# Fitting a minibinder to the strands of an L,D-transpeptidase protein

This site poses a problem of mixed chemistry. On the target, an L,D-TPase catalytic domain-containing protein from Actinomycetes, a patch of strands and loops displays aromatic rings alongside hydroxyl groups and charges of both signs. A binder has to cover the nonpolar surface while leaving the polar groups with partners or access to water.

Target sequence: MLHVYVSITAQHLWECSGENLLMDSAVTTGASGFDPDYATPTGTFAISRMTRDTELVGHDRHGSWDDHVAYWMPFDDGDVGFHDASWQTFPFGTDGYLQNGSHGCVHMPTDAIAHLYKDVEVGTRVTVR

Starting design, a helical minibinder of 76 residues: NVRDMTVAELAEALEAKLKAFERRMPGDLEQQEIMRKALIALQEVHPDEDPEFLRGLYRAAVRQSEEAIEEAKANQ

Predicted complex (target, then binder):
Amino acid sequence: MLHVYVSITAQHLWECSGENLLMDSAVTTGASGFDPDYATPTGTFAISRMTRDTELVGHDRHGSWDDHVAYWMPFDDGDVGFHDASWQTFPFGTDGYLQNGSHGCVHMPTDAIAHLYKDVEVGTRVTVR
Amino acid sequence: NVRDMTVAELAEALEAKLKAFERRMPGDLEQQEIMRKALIALQEVHPDEDPEFLRGLYRAAVRQSEEAIEEAKANQ
């Protein structure tokens, strides 16, 4: 059984099939130090959709965004998911996420999310802590 | 026996292995960080976590550390 685990404290993702690690990667999660509403939600979820070449568009009191991503895999009511972030200029896997992270999504390096996209399916379990 | 260990016991065991790795391989900061991140994940466990995943995480971190030591011996 496939399971994707994200640790917000570690800024890291692991993908396992049972006890077998398939991949791991640094990530960047929501900018909870900038705005607590940007915190990546914690809990147990499942991937709800999988699309390629998607425009992620939004707006709130801090501004607006319109980001092209090569991979999109939401897991939290369709608002939060995994995607690549080619525009991100600071390293994945650091505490830079606190001020400069996402609006809640889990940013992944492009090669890592390409691997994840190939492995998973709709319904794959996602745990965020 | 890893199969019989609680999550707390797995975290304690990984922490001991990390400390030993730091002494044996002080220059391999990348592998130290990989182990530290796995330890953080083990310490975050909630009652409804998948125990197979947690054992897998522990085993993978330990295996990677052992491979790093063997690679260092081969390059000496």
């Amino acid at each position: 059984m496939l399971h994707v685990y994200v640790s917000i404290t570690a800024q890291h993702l692991w993908e396992c099939s049972g006890e077998n690690l398939l991949m791991d990667s640094a990530v960047t999660t929501g900018a909870s130090g900038f705005d607590p509403d940007y915190a990546t939600p914690t809990g147990t979820f499942a991937i709800s959709r999988m699309t390629r070449d998607t425009e992620l568009v939004g707006h709130d009191r801090h501004g607006s965004w319109d980001d092209h991503v090569a991979y999109w895999m939401p897991f939290d009511d369709g608002d939060v998911g995994f995607h690549d972030a080619s525009w991100q200029t600071f390293p994945f896997g650091t505490d830079g996420y606190l001020q400069n992270g996402s609006h809640g999504c889990v940013h992944m390096p492009t090669d890592a999310i390409a691997h994840l996209y190939k492995d998973v399916e709709v319904g794959t379990r996602v745990t965020v802590r | 026996n890893v199969r019989d260990m609680t999550v707390a016991e797995l975290a304690e065991a990984l922490e001991a292995k990390l400390k030993a790795f730091e002494r044996r391989m002080p220059g391999d900061l990348e592998q130290q960080e990989i182990m530290r991140k796995a330890l953080i994940a083990l310490q975050e466990v909630h009652p409804d976590e998948d125990p197979e995943f947690l054992r897998g995480l522990y085993r993978a971190a330990v295996r990677q550390s052992e491979e790093a030591i063997e690679e260092a011996k081969a390059n000496q």

The binder meets the site with helix 2, helix 3 and the loop between them. Each variant changes the binder and is compared with the reference, meaning the best design so far. Nothing here is measured: the structures are predicted, and each effect on binding is computed from a model's assessment of the interface.

## 1. E44→D

E44→D, in helix 2, is predicted to weaken binding. The glutamate hydrogen-bonds to the target's Y5, S7 and T9 and rests against its R129, whereas aspartate keeps only the bond to T9. Since the charge is the same, the likely cause is the shorter reach.

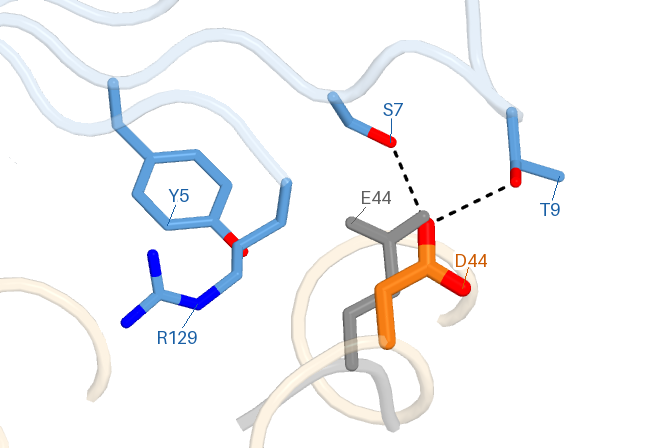
Binder change E44→D, with the old side chain in gray, the new one in orange and target residues Y5, S7, T9 and R129 in blue. Only one of the repeated predictions is pictured each time, with dashes for its possible hydrogen bonds; only those that persist from model to model count as bonds in the text.

## 2. A60→V

Predicted affinity decreases with A60→V in helix 3. Both alanine and valine lie against the target's L21, so the contacts do not explain the result. Valine's branched side chain is generally less suited to a helix, which may contribute.

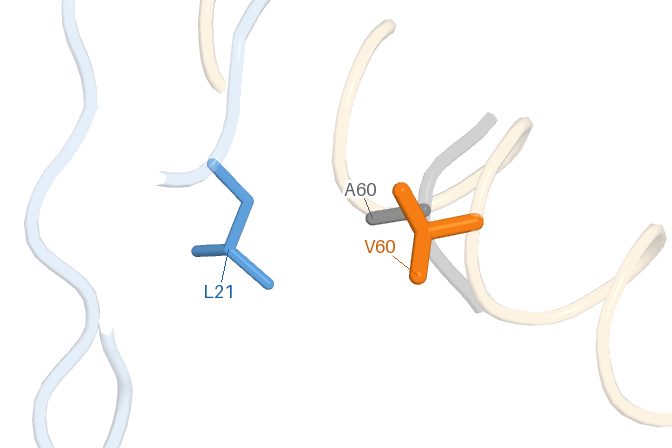
Binder change A60→V beside target residue L21.

## 3. G56→Y

G56→Y, also in helix 3, is computed to be strongly unfavorable. Glycine only grazes the target's E19, while tyrosine lies against both G18 and E19. Other contacts appear, including a hydrogen bond from binder Q64 to target D24. However, binder E44 loses its contacts with target Y5 and R129, and binder E52 leaves target G18. The large ring probably fits only by shifting the rest of the interface.

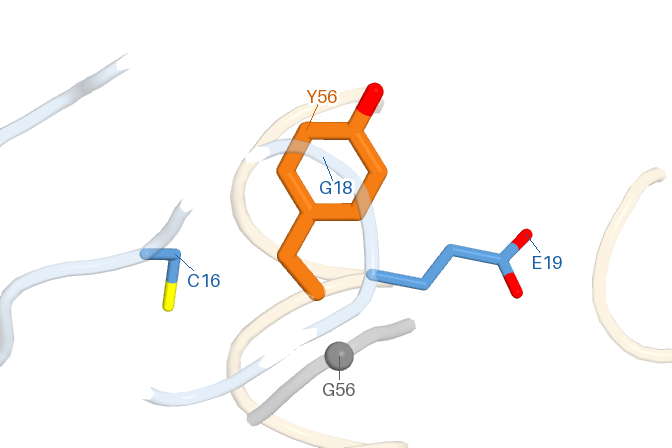
Binder change G56→Y with target residues C16, G18 and E19.

## 4. E44→R

With E44→R, predicted affinity decreases sharply. Of the glutamate's target partners, arginine retains only T9, and binder A41 also comes away from target Y5. A long, positive side chain seems poorly matched to a spot beside the target's own R129.

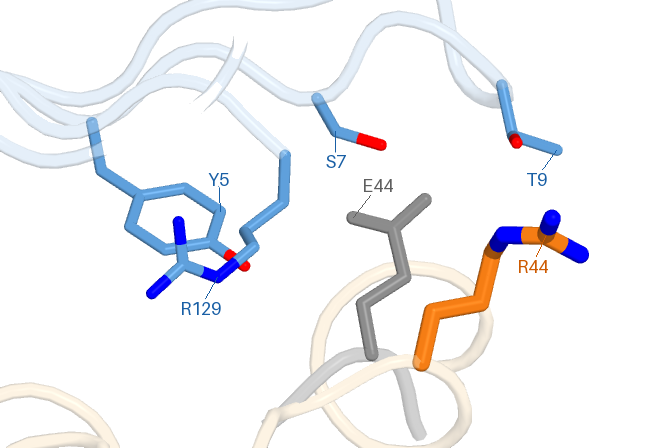
Binder change E44→R with target residues Y5, S7, T9 and R129.

## 5. E44→H

E44→H is predicted to weaken binding greatly. Histidine touches the target's T9, but the hydrogen bonds to Y5, S7 and T9 are gone, as is the contact with R129. Its rigid ring apparently cannot meet these hydroxyls as a carboxylate on a flexible chain does.

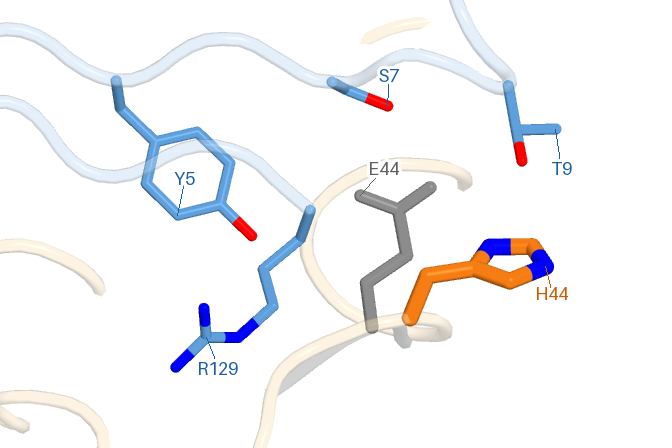
Binder change E44→H near target residues Y5, S7, T9 and R129.

## 6. E44→Q

The change E44→Q is computed to be unfavorable. Glutamine has about the reach of glutamate and preserves the hydrogen bonds to target S7 and T9 and the contact with R129. It gives up the bond to Y5 and the negative charge, suggesting that length alone is insufficient.

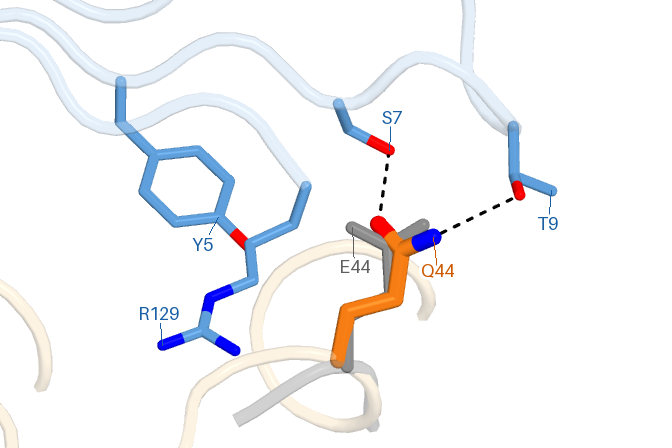
Binder change E44→Q with target residues Y5, S7, T9 and R129.

## 7. R55→E

Reversing a charge in helix 3 with R55→E decreases predicted affinity. Arginine forms a salt bridge with the target's E19, whereas glutamate puts a like charge beside it. Binder E44 also loses its bond to target Y5, and binder F53 its contact with target W14. Repulsion plausibly accounts for both the local loss and the wider disturbance.

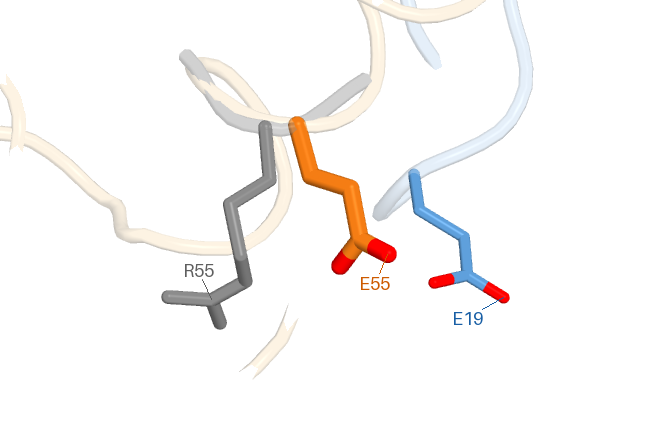
Binder change R55→E beside target residue E19.

## 8. E49→L

E49→L, in the connecting loop, is computed to be highly unfavorable. Glutamate makes a salt bridge with the target's R129, which leucine cannot form. The modelled placement of this variant is too uncertain to describe new contacts, so the missing charge is only a likely explanation.

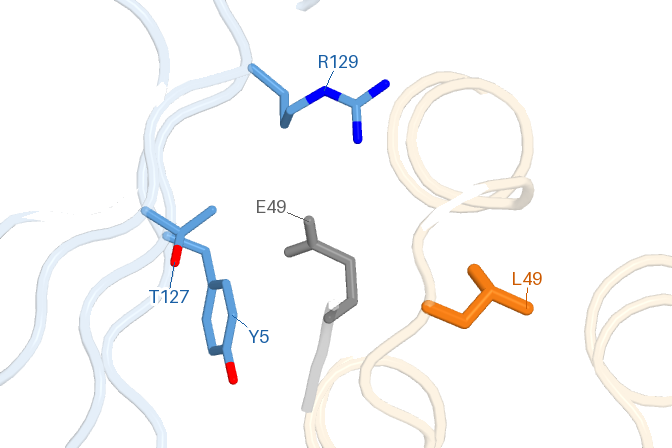
Binder change E49→L with target residues Y5, T127 and R129.

## 9. I34→L

I34→L, in helix 2, is predicted to strengthen binding. Isoleucine has no consistent contact with the target, and leucine only brushes its H12 and D24. Such faint contacts explain little, although leucine's greater preference for helices may help. This variant becomes the reference.

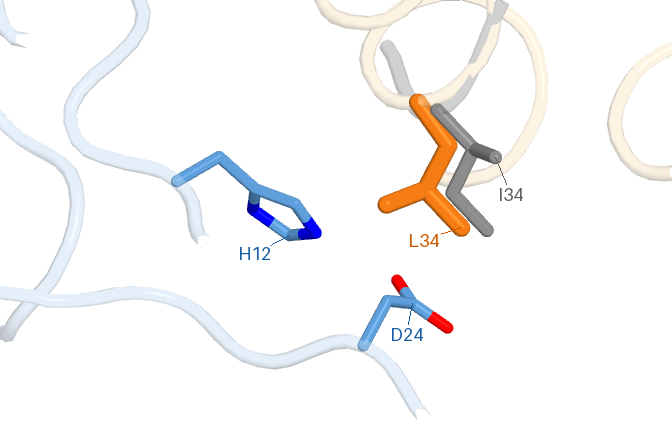
Binder change I34→L near target residues H12 and D24.

## 10. E44→D

Made in the reference that carries L34, E44→D again decreases predicted affinity. Glutamate's hydrogen bonds to target Y5, S7 and T9 and its packing against R129 all dwindle to marginal contacts. The same outcome in both backgrounds supports the inference that aspartate is too short here.

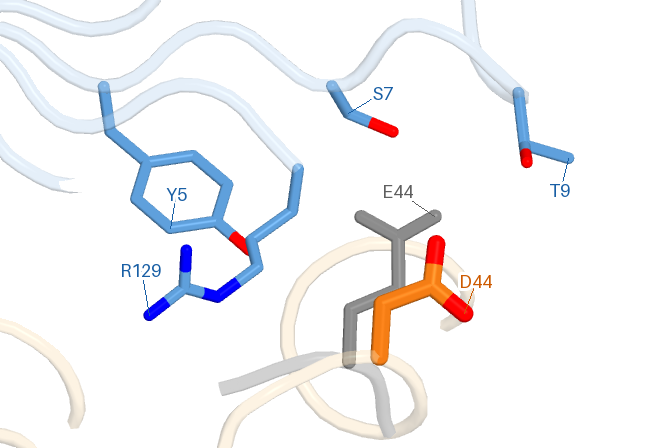
Binder change E44→D alongside target residues Y5, S7, T9 and R129.

## 11. F53→Y

F53→Y, in helix 3, leaves predicted affinity essentially unchanged. In the current reference, phenylalanine sits against the target's H3, Y5 and C16, and tyrosine does likewise. The added hydroxyl gains no hydrogen bond to the target, while binder E44 loses its bond to target T9. The reference keeps F53.

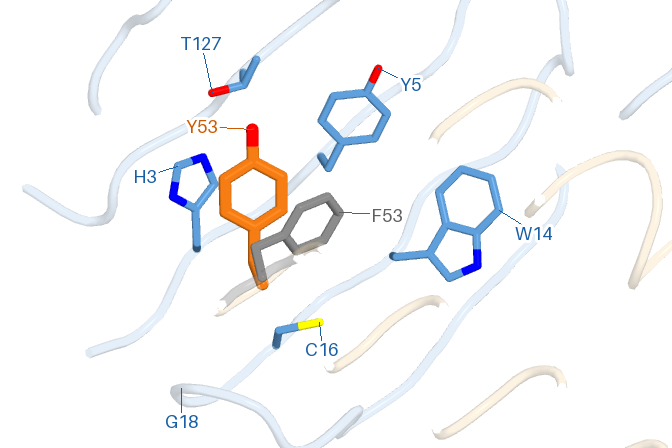
Binder change F53→Y with target residues including H3, Y5, W14 and C16.

## 12. E44→T

E44→T is predicted to weaken binding. Threonine makes none of glutamate's hydrogen bonds and only skims the target's Y5 and R129, while binder R55 loses its packing against target E19. Short and uncharged, threonine probably cannot span the gap to the target's hydroxyls.

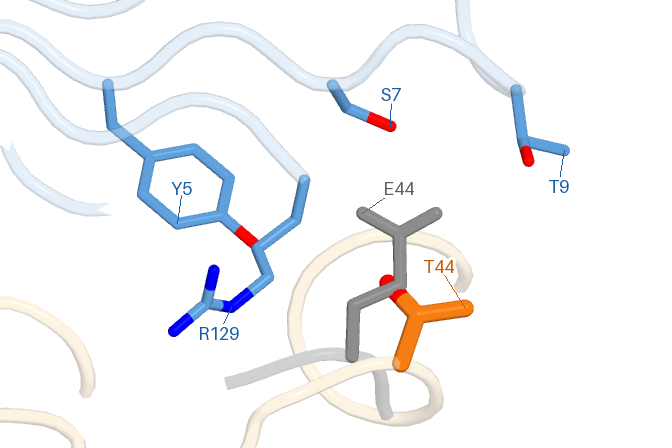
Binder change E44→T with target residues Y5, S7, T9 and R129.

## 13. F53→V

Predicted affinity increases with F53→V. Valine touches the same target residues as the ring: H3, Y5 and C16. Around it, binder L54 settles against target Y5, and binder R59 against target E19. In exchange, binder A41 and E44 lose their contacts with Y5, and E44 also leaves target R129. The smaller side chain may let helix 3 seat more comfortably. The reference now carries L34 and V53.

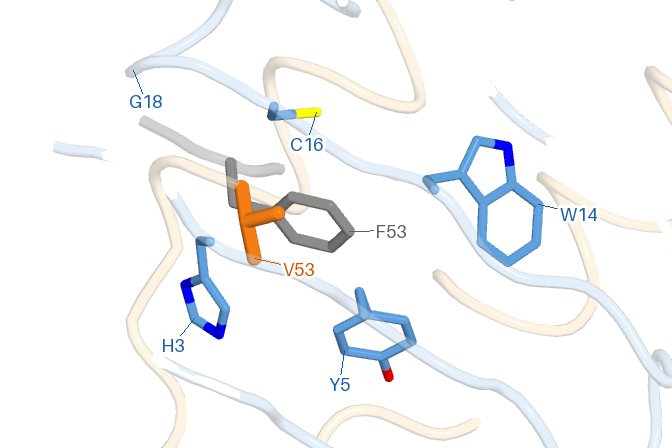
Binder change F53→V with target residues H3, Y5, W14, C16 and G18.

## 14. D50→T

The loop change D50→T is computed to be unfavorable. Aspartate is only marginally in contact with the target's R125, and threonine with H3 and R125, so direct contacts offer little explanation. Losing a longer-range attraction to the arginine is one possibility.

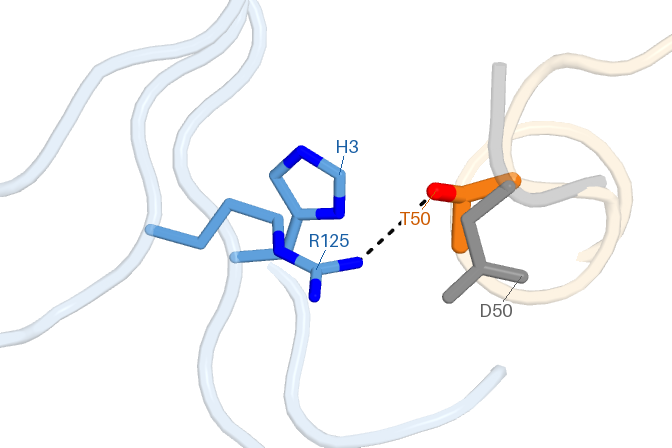
Binder change D50→T near target residues H3 and R125.

## 15. E52→K

E52→K, early in helix 3, is predicted to weaken binding substantially. Glutamate lies against the target's G18, whereas lysine lies against E19 without forming a salt bridge. Binder R59 meanwhile loses its packing with E19. Lysine may crowd an acidic residue already served by binder R55 and R59.

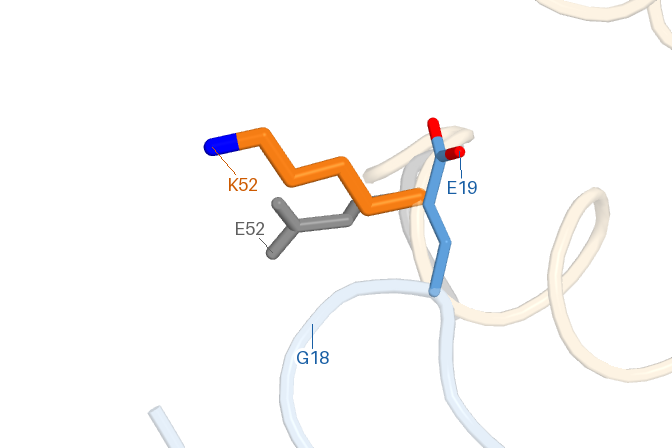
Binder change E52→K beside target residues G18 and E19.

## 16. V53→H

V53→H brings a large decrease in predicted affinity. Histidine keeps valine's contacts with target H3, Y5 and C16 and adds a hydrogen bond to H3. Binder A41 gains packing and a backbone hydrogen bond with target Y5, and binder E44 regains target R129 as binder H46 loses it. These contacts do not account for so large a drop, though partly burying a polar ring could be costly.

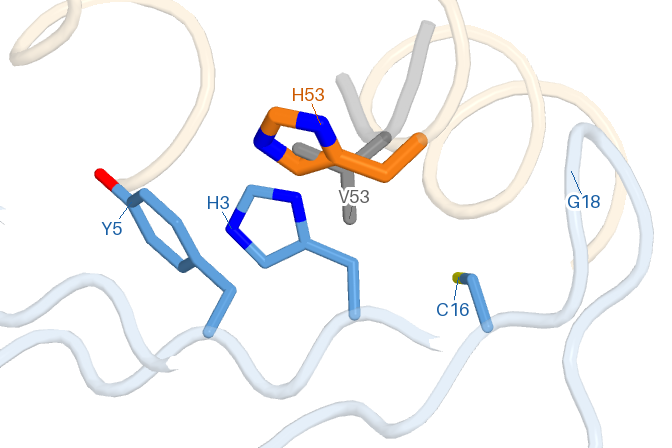
Binder change V53→H with target residues H3, Y5, C16 and G18.

## 17. A38→G

In helix 2, A38→G is computed to be unfavorable. Either residue makes only glancing contact with the target's W14, though binder R59 loses its packing against target E19. Glycine's flexibility tends to destabilize helices, so the cost may lie in the binder's own structure.

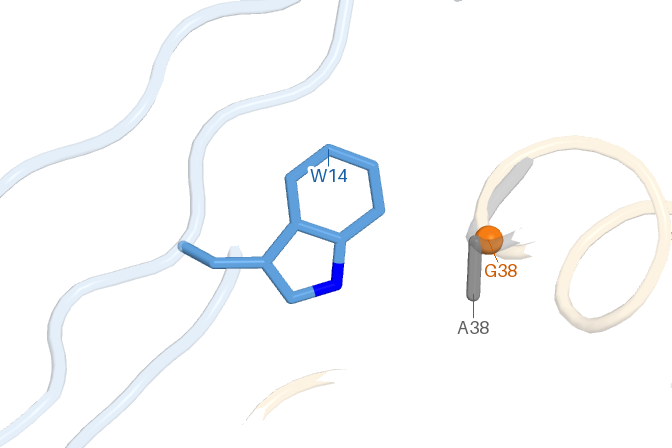
Binder change A38→G near target residue W14.

## 18. H46→W

Predicted affinity decreases steeply with the loop change H46→W. Histidine rests on the target's R129, while tryptophan spreads across Y5, V6, S7, T127 and R129, and binder V45 and P47 gain contacts too. But the salt bridge from binder E49 to R129 disappears, along with the packing of binder V53 on target H3 and binder L54 on target Y5. The bulky ring seems to displace interactions worth more than those it adds.

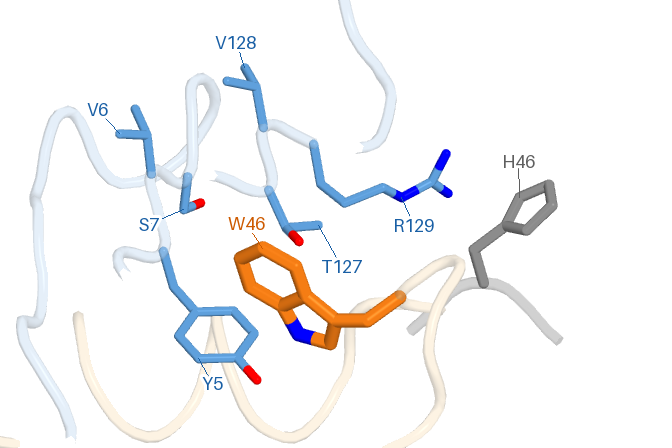
Binder change H46→W with target residues Y5, V6, S7, T127, V128 and R129.

## 19. E49→D

E49→D is computed to be favorable. In the reference, glutamate forms a salt bridge with the target's R129 and also touches and hydrogen-bonds to its Y5. Aspartate keeps only the salt bridge, so the contacts alone do not explain the gain. A shorter side chain may hold the charge pair with less strain or less loss of freedom. The change is carried forward.

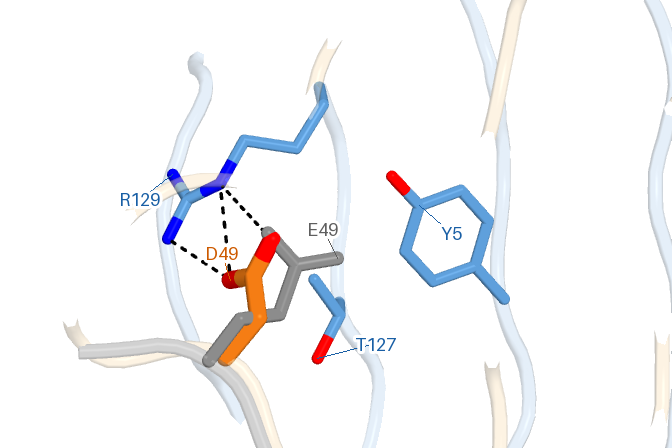
Binder change E49→D with target residues Y5, T127 and R129.

## The resulting design

The best design overall is I34→L + E49→D + F53→V. It is predicted to bind far more strongly than the starting design, and its interface is modelled with confidence.

Final sequence: NVRDMTVAELAEALEAKLKAFERRMPGDLEQQELMRKALIALQEVHPDDDPEVLRGLYRAAVRQSEEAIEEAKANQ

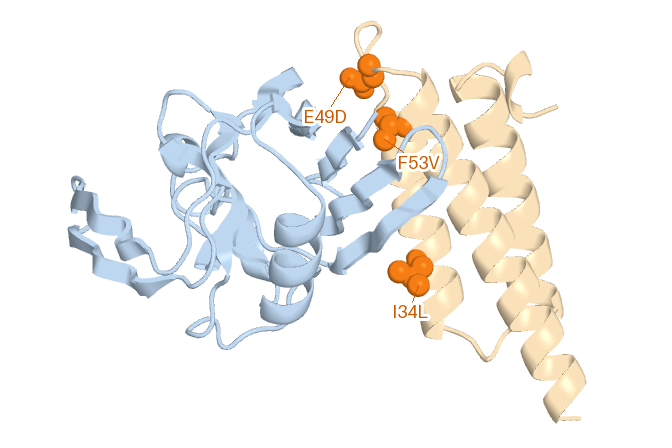
The whole final complex, with the target in pale blue, the binder in pale orange and side chains that differ from the start as orange spheres.

## What this target wants from a binder

The predictions favor a nonpolar core flanked by well-placed charges. In helix 2, binder K37 hydrogen-bonds to the backbone of target A10 and G93, and binder I40 covers target T9 and A10. Binder A41, L54 and L57 together cover target Y5 and W14. These positions are not varied, so their roles rest on modelled contacts alone.

On the target's basic side, the predictions favor acidic binder residues, with length chosen by position. Glutamate outperforms every replacement tried at 44, where it reaches target S7 and T9. Aspartate is preferred at 49, opposite target R129, and binder D50 pairs with target R125 in the final model. On the acidic side, binder R55 and R59 form salt bridges with target E19. Reversing the charge at 55 is disfavored, but so is adding a lysine at 52.

For packing, the predictions favor a compact, nonpolar valine at binder position 53, leucine at 34, and alanine at 38 and 60. They argue against histidine at 53, leucine at 49, tryptophan at 46 and tyrosine at 56. Those large aromatic rings add contacts while existing ones are lost, so a change is best judged by its effect on the whole interface.